Client: My target is the ribosome assembly RNA-binding protein YhbY from a Myxococcales bacterium: MARPAAKKKPLEPLTGRQRKHLRGLGHHVEPIVQIGHQGLTDAVAKAVDEALEHHELIKVKVGKNAPDPDRPAIADQLKDRLRCHVVQTMGRVITLYREASDEERRTITLPAVRPDEPEEEE

My starting binder is this minibinder: MNPFDKLAEKIKEKIESKKSEKIKLTIEKKDNDEGTVSFILYLKEKGKKRPPRPVGTYVILKKSPYLEEELKEIRENMFKRIDKVFEKYR

A model of the two together, with the target as the first chain:
Amino acid sequence: MARPAAKKKPLEPLTGRQRKHLRGLGHHVEPIVQIGHQGLTDAVAKAVDEALEHHELIKVKVGKNAPDPDRPAIADQLKDRLRCHVVQTMGRVITLYREASDEERRTITLPAVRPDEPEEEE
Amino acid sequence: MNPFDKLAEKIKEKIESKKSEKIKLTIEKKDNDEGTVSFILYLKEKGKKRPPRPVGTYVILKKSPYLEEELKEIRENMFKRIDKVFEKYR
Repeated sequence: MARPAAKKKPLEPLTGRQRKHLRGLGHHVEPIVQIGHQGLTDAVAKAVDEALEHHELIKVKVGKNAPDPDRPAIADQLKDRLRCHVVQTMGRVITLYREASDEERRTITLPAVRPDEPEEEE
Repeated sequence: MNPFDKLAEKIKEKIESKKSEKIKLTIEKKDNDEGTVSFILYLKEKGKKRPPRPVGTYVILKKSPYLEEELKEIRENMFKRIDKVFEKYR
């Protein structure tokens, strides 16, 4: 019996607490995808997508010869194209997070939302 | 041998210079339809059923005006990545 395709909810924004948690986890993460002169091509997007599905929290390095000098624009393109979160942009390194679709691959638990707790990013 | 095959062979030699009872690293060089080449480092944990997973991916444009510089950067970064992975699973 075929189930309907699982519905992906609109991507919930990260809370300030959740973003801080991911930045902490990312401190030890090394870049595992690099973007060169070619920019964000299909091959690069596929590499980032696969890395996110296997690792959930990754870093992408934008090489100094990349054609787009505005690194936030690359981060926005990755966010939109791959439906992932940009945790941080620091220099040429973009930290990305996306929960693995395969529950057995999930290794990161985000802090719960606390409605009565002040937002740290205010 | 073209420079992409040469780089893949140097990476393979670097991997083979390391030994581990816990992991195996492999390198794939893949030509992509868009005119780029991917170098993909895969990690397999010995004795585990988990399939190999990518732990380093570098994509380069075949006709990049910065080809030599980018190939050198890939080699340097890949060597560092290989060392880090083997150290993590020491």

Consultant: All the complexes we discuss are computer models, and the binding outcomes are predictions drawn from them, not measurements.

Client: True or false: Val55Thr, Val59His and Ser64Tyr together would boost the binder's affinity.

Consultant: False; predicted affinity falls sharply, and no reliable complex emerges. In the parent sequence, Val59 on the third strand rests against the target's Gln38 and Val44, while Val55 and Ser64 hardly reach the target. Bulkier, polar histidine may fit poorly at 59, though the mutations cannot be separated.

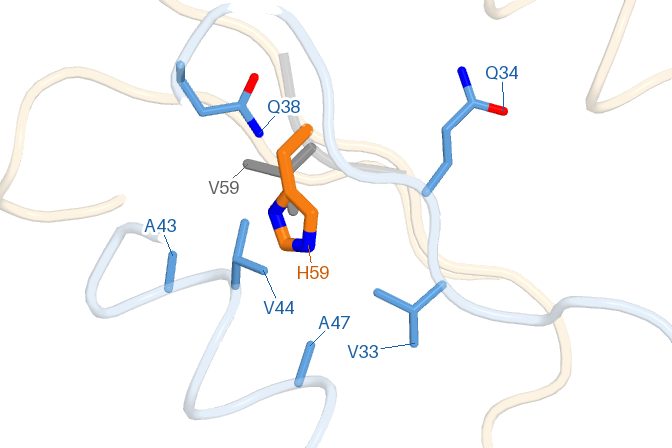
Val59His near target Gln34, Gln38 and Val44, with the old side chain gray, the new one orange and target residues blue. Here and below, any dashes link polar atoms that lie close in one sampled model; only those that persist from model to model count as bonds in the text.

Client: Would ordering Glu34Tyr, Arg53His and Glu69Tyr give me a better binder?

Consultant: No, a far worse one is predicted. The binder's loop residue Glu34 hydrogen-bonds to target Thr41 and the backbone of Asp42 and Ala43, where tyrosine makes no lasting contact. Tyr69 forfeits the salt bridge to target Lys64, and His53 misses target His55.

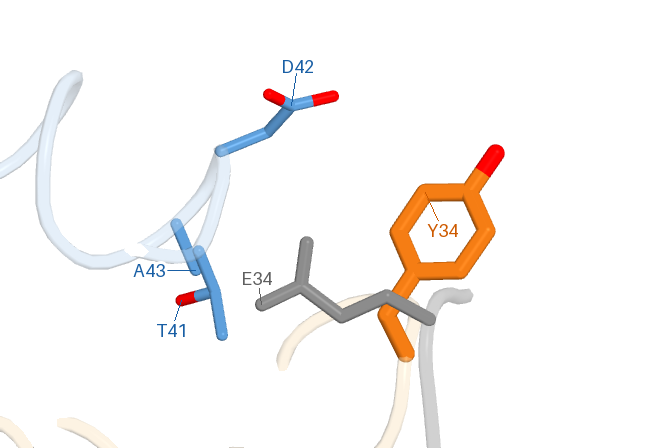
Glu34Tyr beside target Thr41, Asp42 and Ala43.

Client: What happens to binding with Asn32His, Tyr58Trp and Pro65Ala?

Consultant: It likely goes down. His32 and Trp58 retain contact with target Ala43 and Gln34, respectively, but Ala65 loses the loop proline's contact with target His37. New backbone hydrogen bonds from binder Val59 apparently do not compensate.

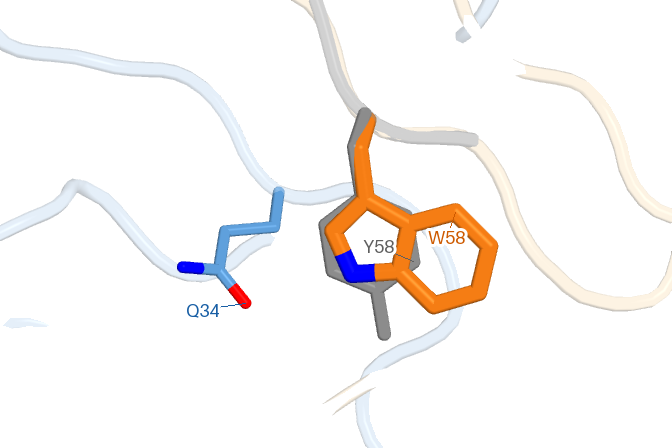
Tyr58Trp beside target Gln34.

Client: Would Asn32Tyr, Thr36Gly and Val59Ser strengthen the grip?

Consultant: No, the predicted grip is much weaker, with no dependable placement. Binder Thr36 and Val59 both lean on target Gln38. Shrinking them may remove that support and destabilize their strands, since both original residues favor sheets.

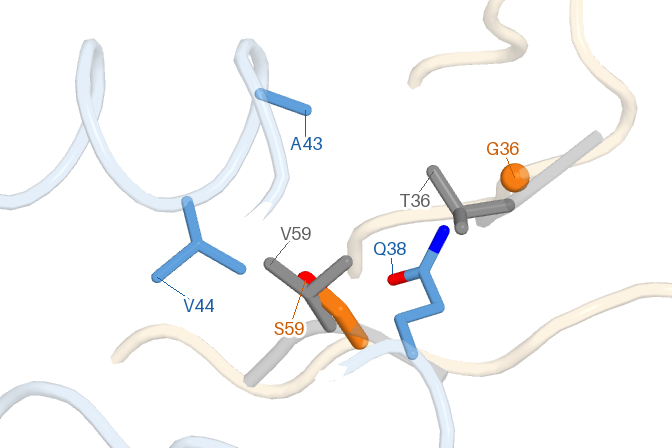
Val59Ser and Thr36Gly near target Gln38, Ala43 and Val44.

Client: True or false: Asn32Pro, Tyr66Lys and Glu70Gly would raise affinity.

Consultant: False; computed affinity drops steeply, and the binding mode is uncertain. The parent sequence meets target His37 through Tyr66's side chain and Glu70's hydrogen bond. Proline in a strand and glycine in a helix could also disturb the fold.

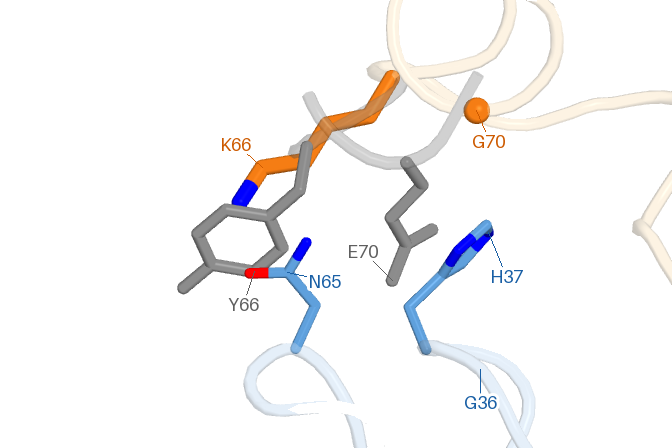
Tyr66Lys and Glu70Gly near target Gly36, His37 and Asn65.

Client: Should I order Tyr58Phe for better binding?

Consultant: No, the prediction is an equivalent binder. Either ring lies against target Gln34, so the hydroxyl seems dispensable. The parent sequence stays.

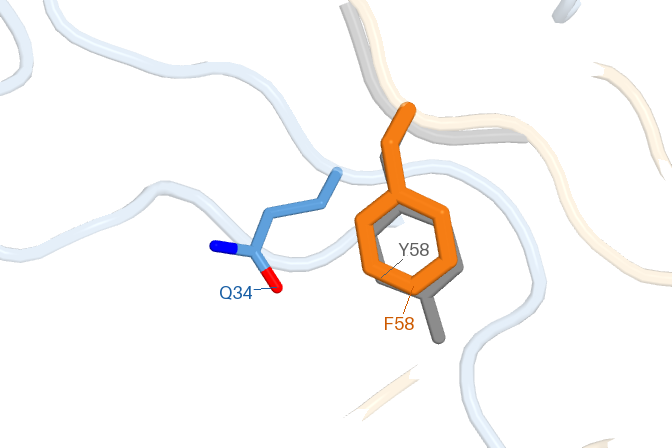
Tyr58Phe beside target Gln34.

Client: What does Arg53Asn do to binding?

Consultant: It likely goes down. On the third strand, arginine reaches both His54 and His55 of the target, while asparagine reaches only His54. Length probably matters here.

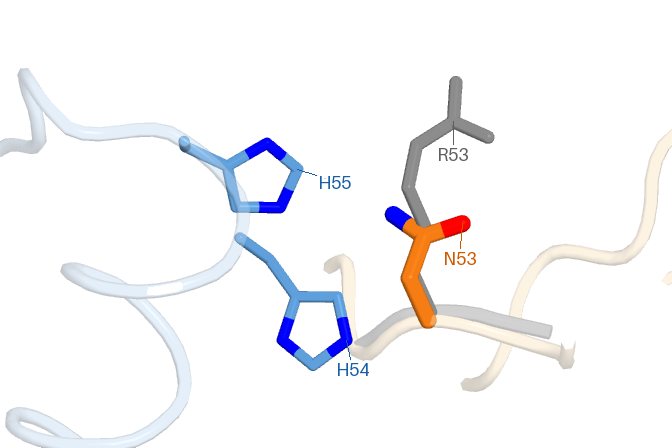
Arg53Asn beside target His54 and His55.

Client: Would Ile60Val tighten the grip?

Consultant: No, modelled binding stays roughly where it is. Both strand residues only graze target Gln38, so trimming a methyl group presumably costs little. We keep isoleucine.

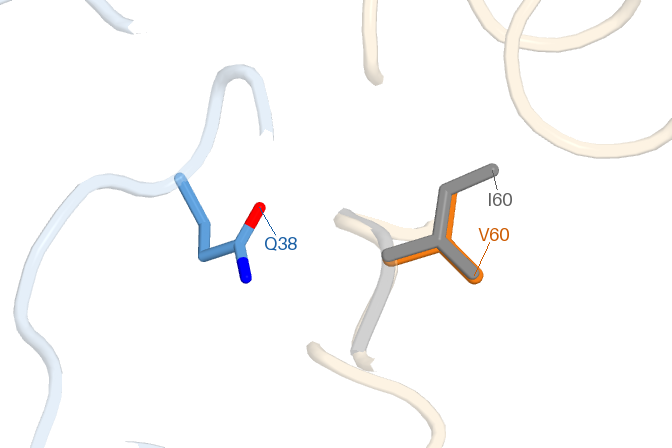
Ile60Val near target Gln38.

Client: True or false: Thr57Val, Ser64His and Arg81Tyr would boost affinity.

Consultant: False; predicted affinity is far lower. Val57 keeps the backbone pairing with target Ile32 and Gln34 and adds contact with Val33, while His64 reaches target His37. However, binder Pro65 leaves His37, and Glu69 loses target Lys64 and Asn65. Those losses may outweigh the gains.

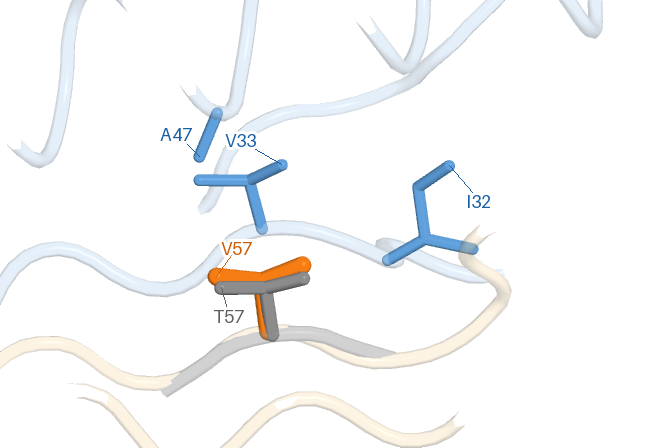
Thr57Val among target Ile32, Val33 and Ala47.

Client: Would ordering Glu34His, Thr57Val and Glu70Met get me a better binder?

Consultant: No, it is predicted to be much worse, without a credible complex. Both glutamates accept hydrogen bonds from the target's backbone, Glu34 at Asp42 and Ala43, and Glu70 at His37. The replacements probably cannot reproduce them.

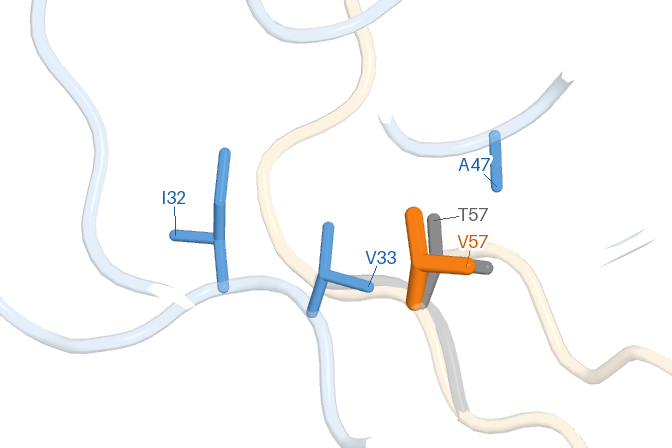
Thr57Val near target Ile32, Val33 and Ala47.

Client: What happens with Thr36Ile, Glu69Leu and Glu73His?

Consultant: Binding likely plummets, and the model finds no convincing arrangement. Leucine cannot replace Glu69's salt bridge to target Lys64, and histidine may miss Glu73's hydrogen bond to target Gln34. This face of the binder's second helix seems to need its polar partners.

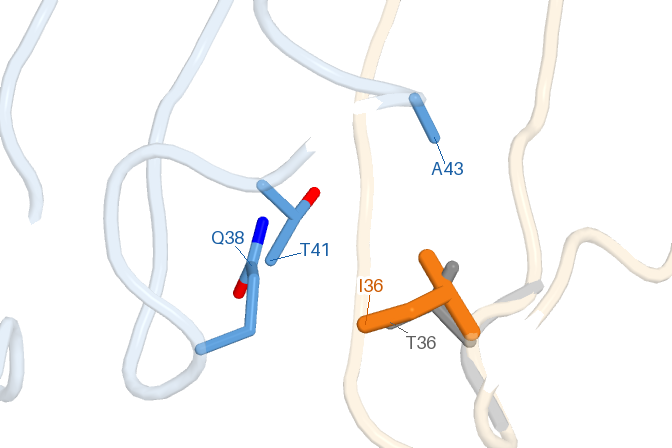
Thr36Ile, laid onto the parent sequence's pose, near target Gln38, Thr41 and Ala43.

Client: Would Val55Gly, Glu70Tyr and Asn77His strengthen the hold?

Consultant: No, the predicted hold is far weaker. His77 still hydrogen-bonds to target Gln34, but Tyr70 trades a hydrogen bond to target His37's backbone for packing against His37 and Asn65. Binder Thr36 and Val59 also stop nestling against target Gln38, and glycine may loosen the strand.

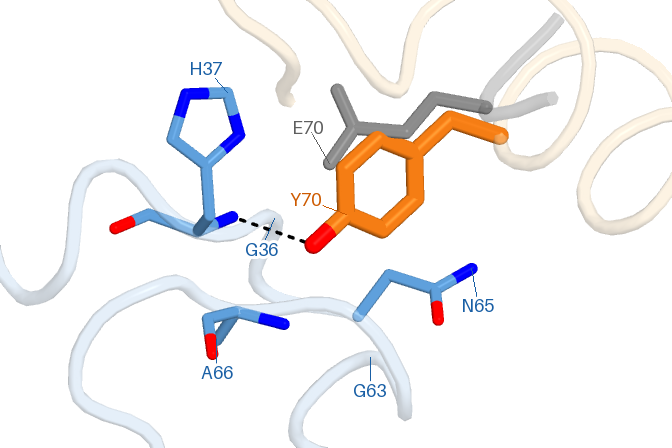
Glu70Tyr near target Gly36, His37 and Asn65.

Client: True or false: Gly56Phe would increase affinity.

Consultant: True, predicted affinity goes up. Glycine on the third strand scarcely meets target Ile32, whereas phenylalanine covers both Pro31 and Ile32. Binder Val59 also gains backbone hydrogen bonds with target Gln34 and Gly36. The ring probably buries unused nonpolar surface and steadies the strand. This candidate becomes the parent sequence.

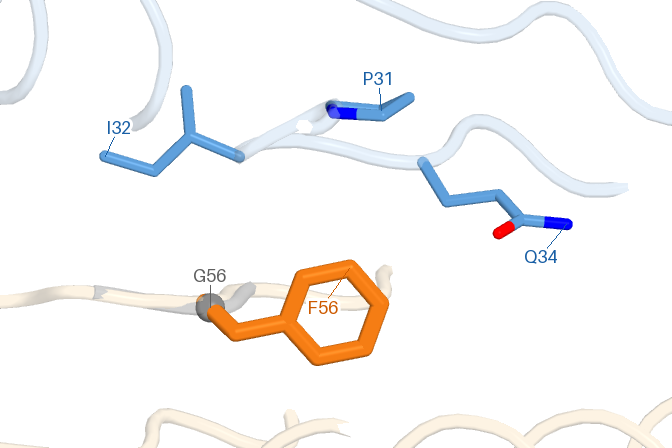
Gly56Phe beside target Pro31, Ile32 and Gln34.

Client: Would ordering Glu34Asp, Thr57Ile and Tyr58Phe improve on that?

Consultant: Yes, the models predict a better binder. Asp34 keeps the hydrogen bonds to target Thr41, Asp42 and Ala43 without holding its negative charge so near Asp42's. Ile57 adds nonpolar contact with target Val33 alongside Ala47. Phe58 gives up a hydrogen bond to target Gln34 but still lies against it. No mutation earns sole credit, and all three enter the parent sequence.

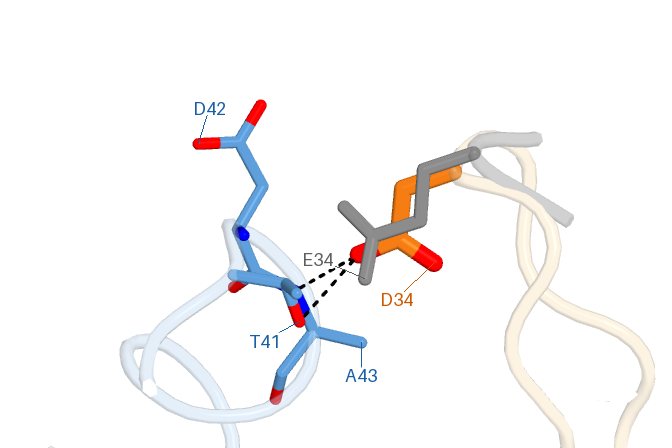
Glu34Asp beside target Thr41, Asp42 and Ala43.

Client: How does binding respond to Arg50His, Phe58Gln and Glu69Gln?

Consultant: It likely falls a long way. His50 loses the loop arginine's hydrogen bond to target His54's backbone, Gln58 only brushes target Gln34, and uncharged Gln69 forms no salt bridge with target Lys64. The backbone pairing at binder Val59 also comes undone.

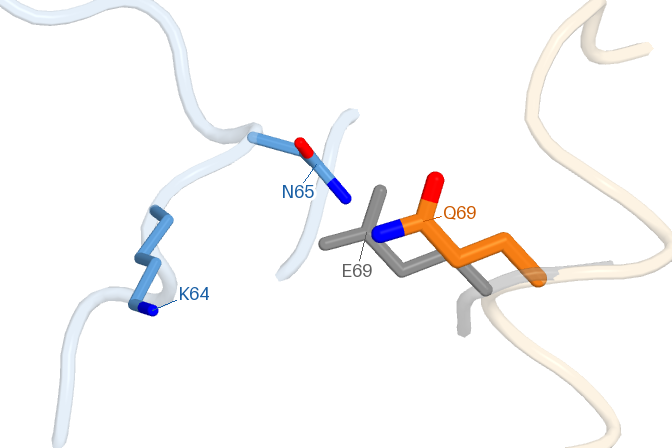
Glu69Gln near target Lys64 and Asn65.

Client: Would Phe58Met, Leu61Ile and Asn77Asp firm up the grip?

Consultant: No, it is expected to weaken greatly. Met58 and Ile61 preserve contact with target Gln34 and Gln38, respectively. Asp77 loses the helix asparagine's hydrogen bond to Gln34, perhaps because aspartate cannot donate one, but the contacts hardly explain so large a drop.

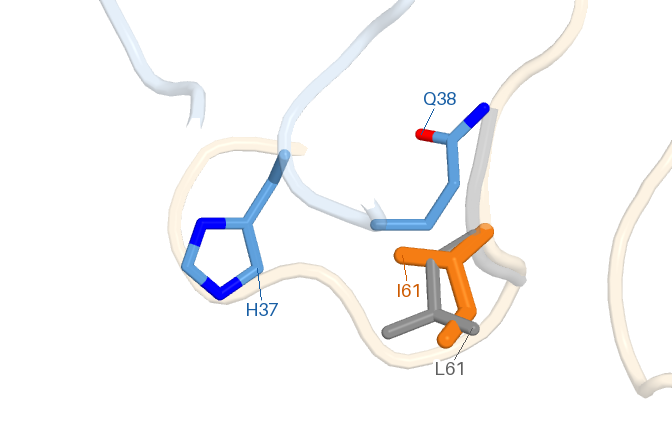
Leu61Ile near target His37 and Gln38.

Client: True or false: Asp34Glu, Pro65Ala and Arg81Leu would boost affinity.

Consultant: False; predicted affinity goes down. Glu34 again brings its charge near target Asp42, and Ala65 loses target His37. On the second helix, Leu81 gives up arginine's salt bridge to target Glu30 and hydrogen bond to Pro31's backbone. Any of these could contribute, and the parent sequence stands.

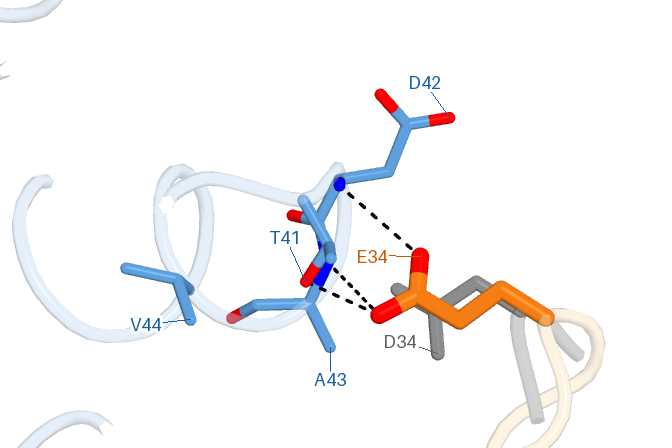
Asp34Glu near target Thr41, Asp42, Ala43 and Val44.

Client: Which design comes out best overall?

Consultant: The one carrying Glu34Asp, Gly56Phe, Thr57Ile and Tyr58Phe, which has a confidently modelled interface and is predicted to bind far better than the start: MNPFDKLAEKIKEKIESKKSEKIKLTIEKKDNDDGTVSFILYLKEKGKKRPPRPVFIFVILKKSPYLEEELKEIRENMFKRIDKVFEKYR

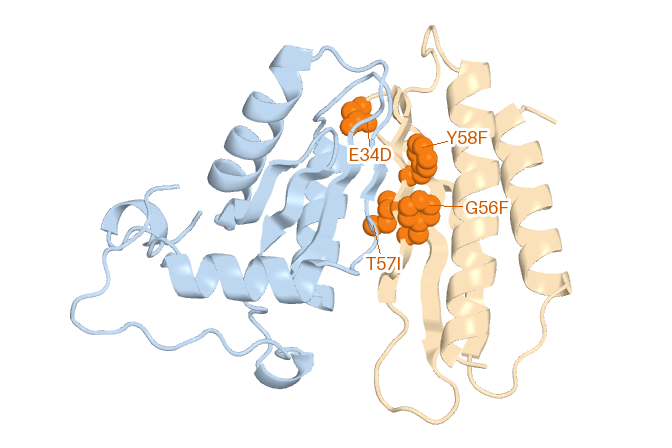
The final complex, with the target pale blue, the binder pale orange and side chains that differ from the start as orange spheres.

Client: So what does this target want from a binder?

Consultant: The predictions favor a strand that pairs with the target's backbone at Ile32, Gln34 and Gly36 and carries nonpolar side chains. That means Phe56 over target Pro31 and Ile32, Ile57 against Val33 and Ala47, phenylalanine or tyrosine at 58 against Gln34, and compact Val59 beside Val44.

Around that strand, they favor a short acid at binder position 34 for target Thr41 and the neighboring backbone, long Arg53 for target His54 and His55, and Pro65 and Tyr66 for target His37. The binder's second helix offers polar partners: Glu69 for target Lys64, Glu70 for His37's backbone, Glu73 and Asn77 for Gln34, and Arg81 and Lys84 for Glu30.

The models argue against shortening Arg53, trading those polar partners for nonpolar or bulky residues, and putting glycine or proline into strands and helices. Most of those warnings come from combined mutations, so they are less certain than the single-mutation results at 53 and 56.